Biochemist: The target is HxlR, a helix-turn-helix transcriptional activator from Bacillota. Its sequence is: MATKQELEQYLDELRSCNNENYEGNTECPVKYTLEVIGGKWKLRILVKLLKNDVVRFNELKREIPGITNTMLSNSLRELEKDQLIIRNQYNEMPLRVEYELTNKGKSLLPLLYELYNWGRSQVESNI

The starting minibinder has 65 residues: SLSKKAKKALKEFVKIAKEKGVNDVLIKNMTEVGEQRMEGKSDEESEKISKMMNDIMIPFLLENQ

In silico complex, binder last:
Amino acid sequence: MATKQELEQYLDELRSCNNENYEGNTECPVKYTLEVIGGKWKLRILVKLLKNDVVRFNELKREIPGITNTMLSNSLRELEKDQLIIRNQYNEMPLRVEYELTNKGKSLLPLLYELYNWGRSQVESNI
Amino acid sequence: SLSKKAKKALKEFVKIAKEKGVNDVLIKNMTEVGEQRMEGKSDEESEKISKMMNDIMIPFLLENQ
């Protein structure tokens, strides 16, 4: 888990993030994280890419129940813009497009553990 | 650049994770995370990261793959 020093730094940053010294305090680290991986679909896409090296669009759509083409396309565009994934286009016939994680995207893996662990501890009353 | 001790620790993680049945892609990705976290760290810090990978991440990966 976090060291005592790291936790104290985090708490100091939280206080600064909510400081009203101006309008565009945009980079509270937690707010940044929620904007980057938040929403209904992004974490599910990232988890699939963590478990599968390189994936095509239709493979992702098949593995994420309920996602539409538009929802998936928009989510992938946002993930690419935030540099969590790479879109690789190969000049072939037919055109081949593949998605994979960047190192930044892969670095979320320990964060997923912490989210899982916290969530499990909150809902687990019968385990 | 990784120290010789860090490289040995990462090889041990891969061995243990494979023996336990962790998905090969997850092993690769978690190894790369370990490499990134150990970069430029002391041997003591790298040992803490190695322990987290073996004791915490392997069970998590097994349960959620």

Where does it sit?

Structural biologist: Its second and third helices cover a mostly helical site, spanning target residues V47 to D53 and L101 to R120. All structures and binding effects here are computed estimates, which experiments would have to confirm.

Biochemist: What do the binder substitutions R37N and F60M do?

Structural biologist: R37 rests on target P110, and F60 on target L112, Y113 and Y116. The modelled interface deteriorates sharply, leaving no reliable pose. Methionine may fill that aromatic patch poorly, though either substitution could be responsible.

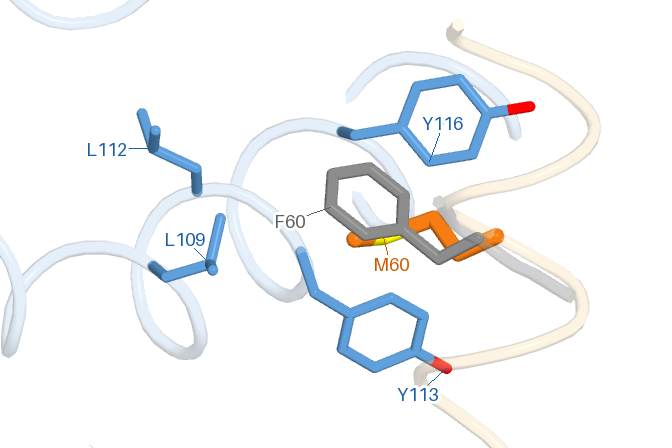
F60M overlaid on the earlier pose near L112, Y113 and Y116, with the old side chain gray, the new orange and target residues blue. Only one of the repeated predictions is pictured each time, with dashes for its possible hydrogen bonds; a bond that most other predictions lack is treated as absent in the text.

Biochemist: And N29F with E63R?

Structural biologist: N29 hydrogen-bonds to the target's L50 backbone and touches K106; E63 hydrogen-bonds to target Y116 and pairs with R120. This mutant is a far poorer predicted binder, with uncertain placement. Phenylalanine cannot supply that hydrogen bond, and arginine may repel R120.

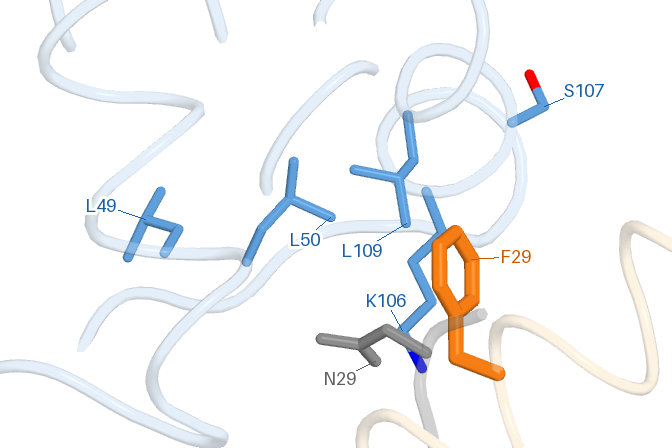
N29F beside target L50 and K106.

Biochemist: What about R37Y and F60I?

Structural biologist: Again, the original residues meet target P110 and the patch around Y113. The modelled interface deteriorates greatly, and no convincing arrangement emerges. Losing the F60 ring is a plausible cause, but is not isolated.

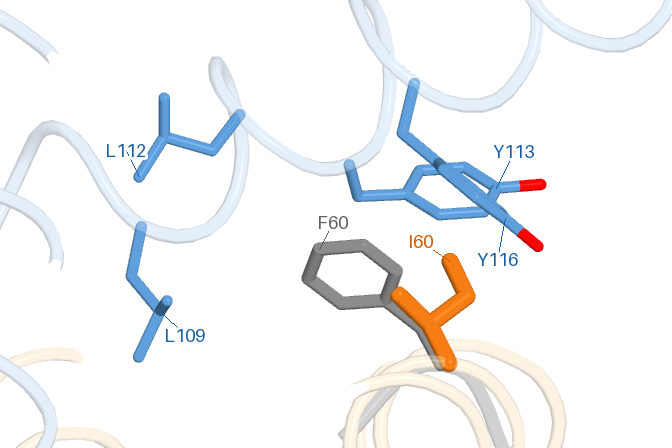
F60I overlaid on the earlier pose near target L112, Y113 and Y116.

Biochemist: How do N23D and I56Y fare?

Structural biologist: N23, in a binder loop, grazes target K51, while I56 leans on target Y113. The result is a much poorer predicted binder. Without a dependable pose, contacts cannot explain why.

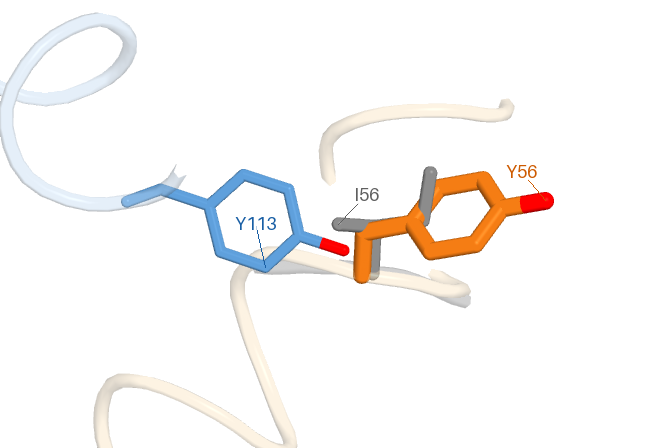
I56Y beside target Y113.

Biochemist: Suppose M30F comes with E63Y?

Structural biologist: M30 contacts target L109, and E63 links to target Y116 and R120. Here the modelled interface deteriorates severely, with no clear docking position. A rigid ring might not fit where flexible methionine does.

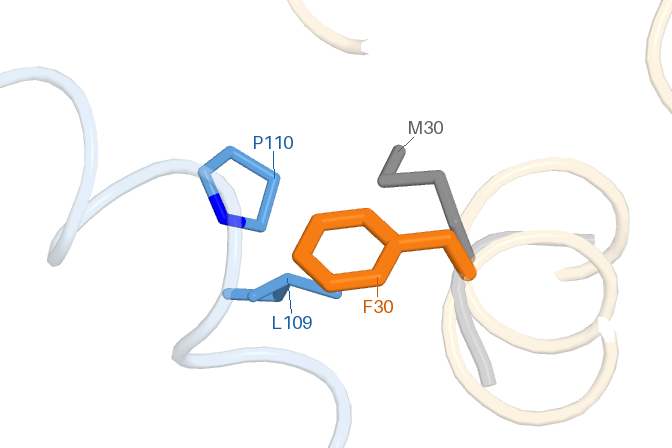
M30F overlaid on the earlier pose near target L109 and P110.

Biochemist: And R37V with E63H?

Structural biologist: These replace the partners of target P110, Y116 and R120, giving a far poorer predicted binder. Two charged side chains disappear, but the placement is too uncertain to suggest a cause.

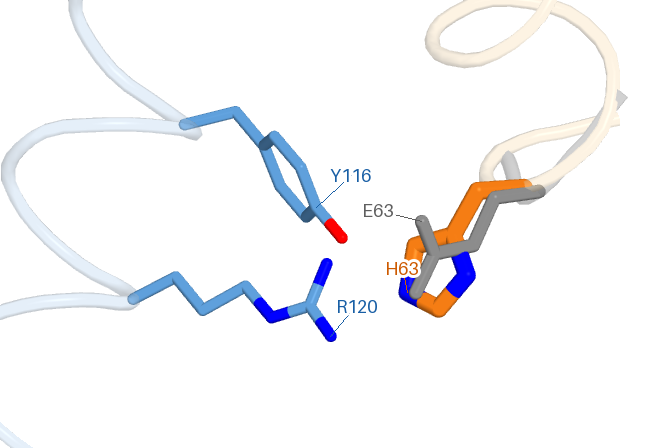
E63H overlaid on the earlier pose near target Y116 and R120.

Biochemist: What happens with Q36M and M52F?

Structural biologist: Q36 lies against target N103, whereas M52 has no consistent partner. The modelled interface improves, so this mutant replaces the starting design as the incumbent. M36 keeps the N103 contact and F52 reaches target P110. Extra nonpolar packing probably helps, though neither substitution earns sole credit.

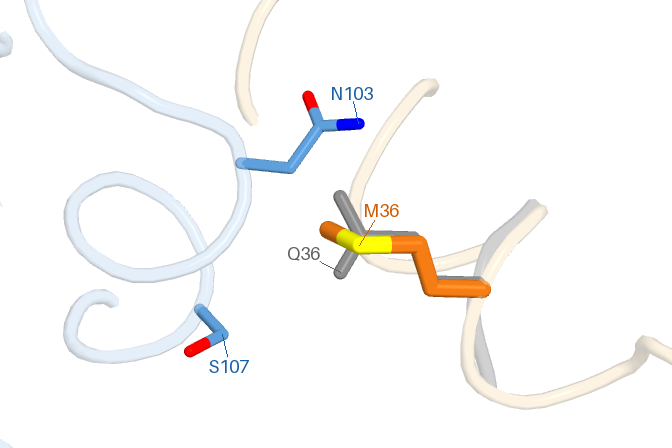
Q36M beside target N103 and S107.

Biochemist: On that background, what of E32D and N64M?

Structural biologist: E32 forms a salt bridge with target K106. N64 touches target Y116, and its backbone hydrogen-bonds to target K51. This is a better predicted binder, and both substitutions stay.

The bridge and backbone bond persist, while M64 nestles among target V47, L50, K51 and L109. That hydrophobic packing may outweigh the losses elsewhere: binder K28's bridge to target D53, and binder E63's links to target Y116 and R120.

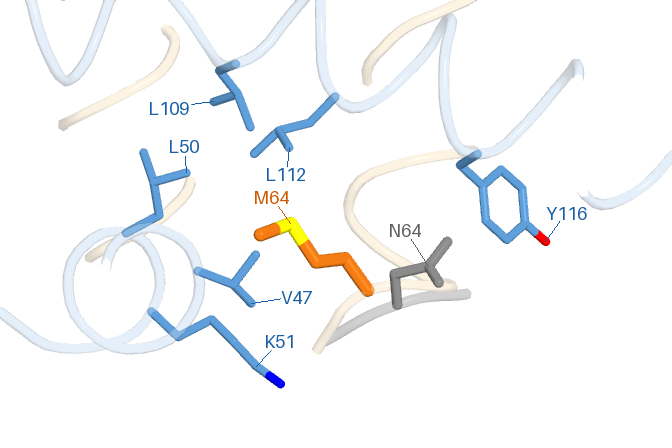
N64M among target V47, L50, K51 and L109.

Biochemist: How about L26R and N29W?

Structural biologist: L26 sits against target L50 and K51, and N29 bonds to the L50 backbone. Relative to the incumbent, the modelled interface deteriorates drastically and no pose is trustworthy. Charge at a nonpolar contact and bulk at a hydrogen-bonding position could both hurt.

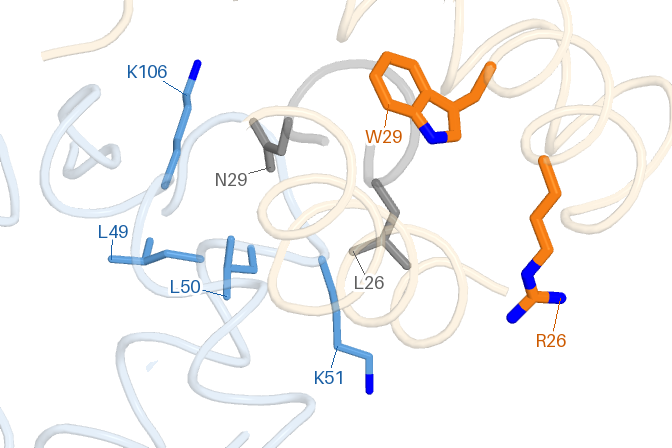
L26R and N29W overlaid on the earlier pose near target L50, K51 and K106.

Biochemist: And R37Q with I56K?

Structural biologist: R37 meets target P110, and I56 meets target Y113. The pair yields a better predicted binder, which becomes the incumbent. Q37 only brushes P110, K56 retains the Y113 contact, and binder F52 shifts from P110 to Y113. Lysine's long chain and charge may suit the tyrosine ring, although the effects cannot be separated.

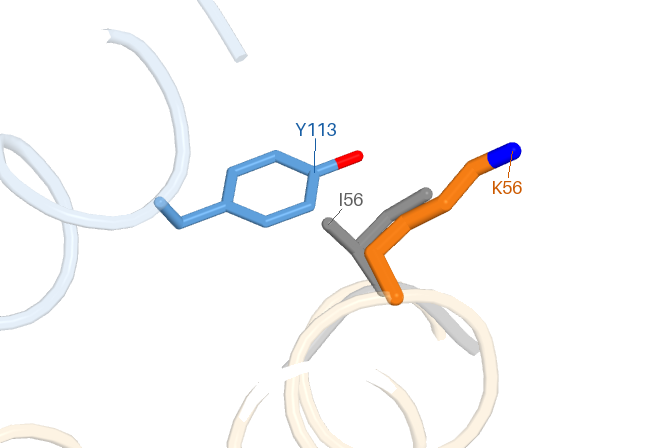
I56K beside target Y113.

Biochemist: What follows from N23Y and Q37W?

Structural biologist: N23 and Q37 only skim target K51 and P110, respectively. The modelled interface deteriorates steeply, with no credible placement. Light contact may not mean there is room for large rings.

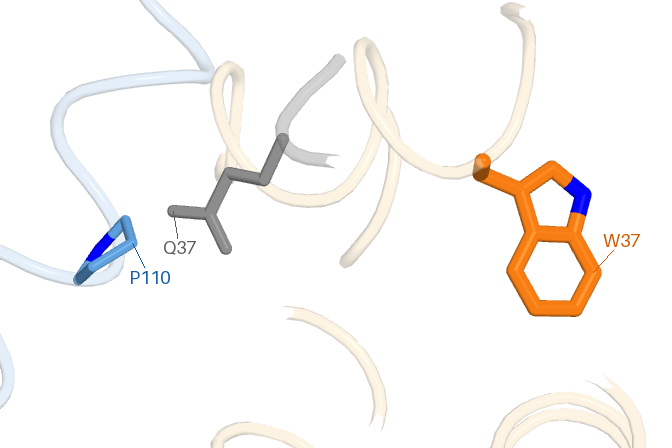
Q37W overlaid on the earlier pose near target P110.

Biochemist: What about L26I with M64G?

Structural biologist: Both original residues touch target L50 and K51, and M64 also reaches V47 and L109. This mutant is a much poorer predicted binder. I26 contacts only K51, and G64 keeps just the backbone hydrogen bond. Binder E63 regains its polar links, which apparently cannot replace the lost packing.

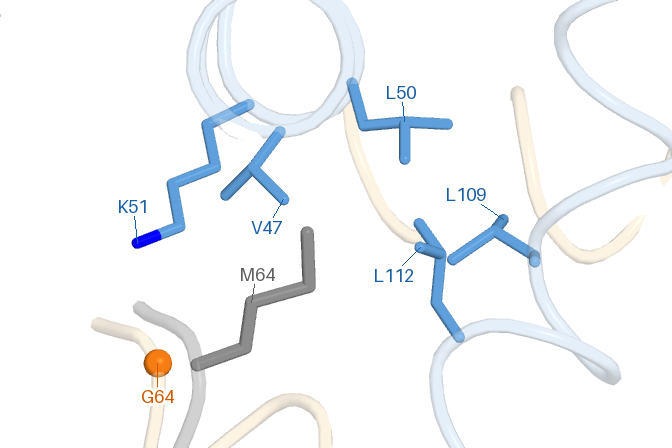
M64G among target V47, L50, K51 and L109.

Biochemist: And V25D with M64A?

Structural biologist: V25 lies along target K51, N52 and D53, while M64 fills the patch around target L50. The modelled interface deteriorates heavily, leaving the pose unresolved. Aspartate may repel D53, and alanine is probably too short for the patch.

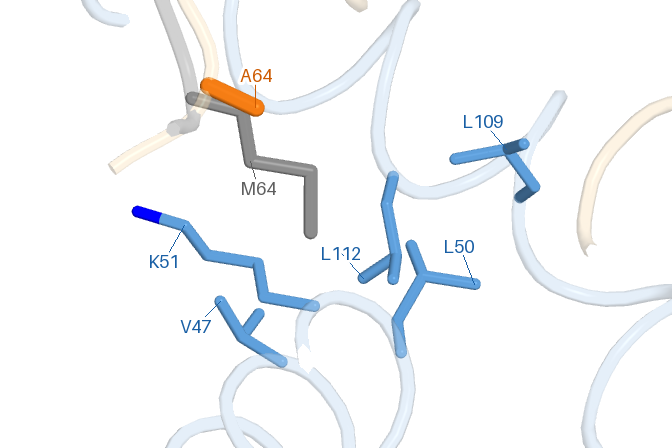
M64A among target V47, L50, K51 and L109.

Biochemist: How do F52R and K56R compare with the incumbent?

Structural biologist: F52 and K56 both press on target Y113. Replacing them gives a poorer predicted binder. R56 holds that contact but R52 finds no lasting partner, suggesting that lost aromatic packing is the cost.

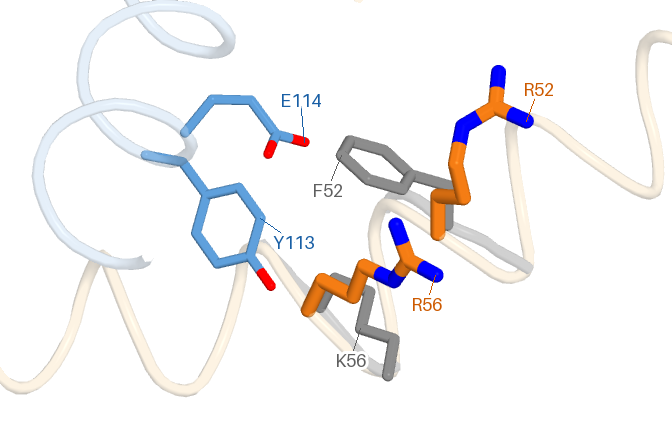
F52R and K56R near target Y113 and E114.

Biochemist: What do M30I and L61F do?

Structural biologist: M30 rests against target L109, which L61 scarcely reaches. The modelled interface deteriorates. Both new residues contact L109, and some contacts appear elsewhere, but binder M64 loses target V47 and L50, and binder M57 loses target P110. The altered shapes may displace those methionines.

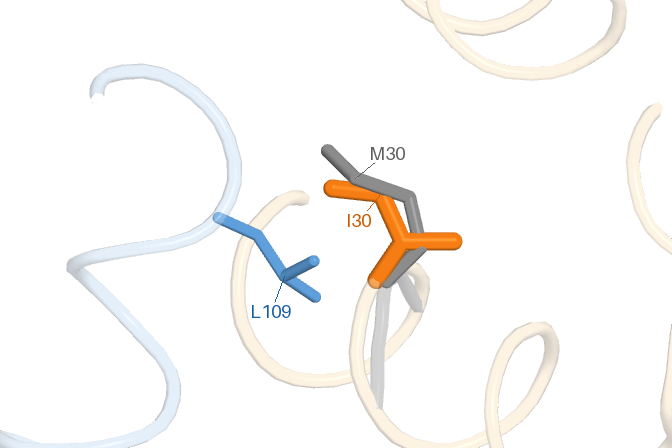
M30I beside target L109.

Biochemist: And N29F with D32R?

Structural biologist: N29 bonds to the target's L50 backbone, and D32 pairs with target K106. A far poorer predicted binder results, without a settled pose. Likely reasons are the missing hydrogen bond and a positive charge facing lysine.

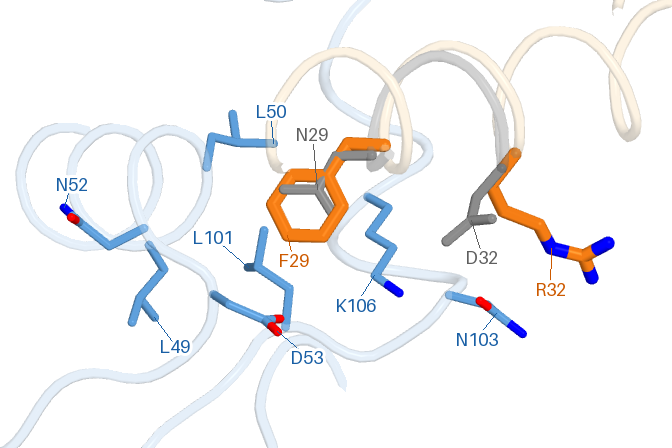
N29F and D32R near target L50 and K106.

Biochemist: What about F52I and L61Q?

Structural biologist: F52 contacts target Y113, and L61 lightly touches target L109. The modelled interface deteriorates sharply, and placement becomes unreliable. Isoleucine may miss Y113, while glutamine may disturb nonpolar surroundings.

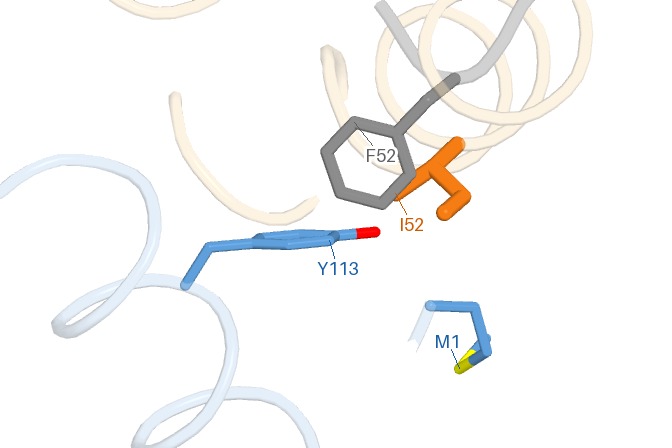
F52I with target M1 and Y113.

Biochemist: Which design comes out best overall?

Structural biologist: The incumbent carrying E32D, Q36M, R37Q, M52F, I56K and N64M, a far better predicted binder than the start, with a confidently modelled interface. Its sequence is: SLSKKAKKALKEFVKIAKEKGVNDVLIKNMTDVGEMQMEGKSDEESEKISKFMNDKMIPFLLEMQ

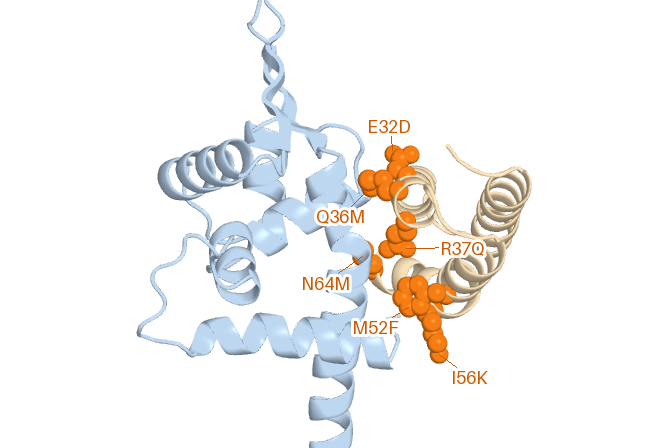
The final complex, with the target pale blue, the binder pale orange and side chains differing from the start as orange spheres.

Biochemist: So what does this target want from a binder?

Structural biologist: The predictions favor broad hydrophobic packing. On the binder's third helix, that means methionine at 64 against target V47, L50 and L109, with aromatic F52 and F60 and long, flexible K56 and M57 around target Y113.

On the second helix, they favor nonpolar V25 and L26 near target K51, M30 on target L109, V33 on target P110 and M36 on target N103. Polar support comes from N29 bonding to the target's L50 backbone and an acid at 32 facing target K106. Binder E63's polar links appear dispensable.

They disfavor shrinking binder position 64, removing the rings at 52 or 60, placing rings at 29 or 37, and putting arginine at 26 or 32. Every mutant carries paired substitutions, so these preferences for individual positions remain inferences.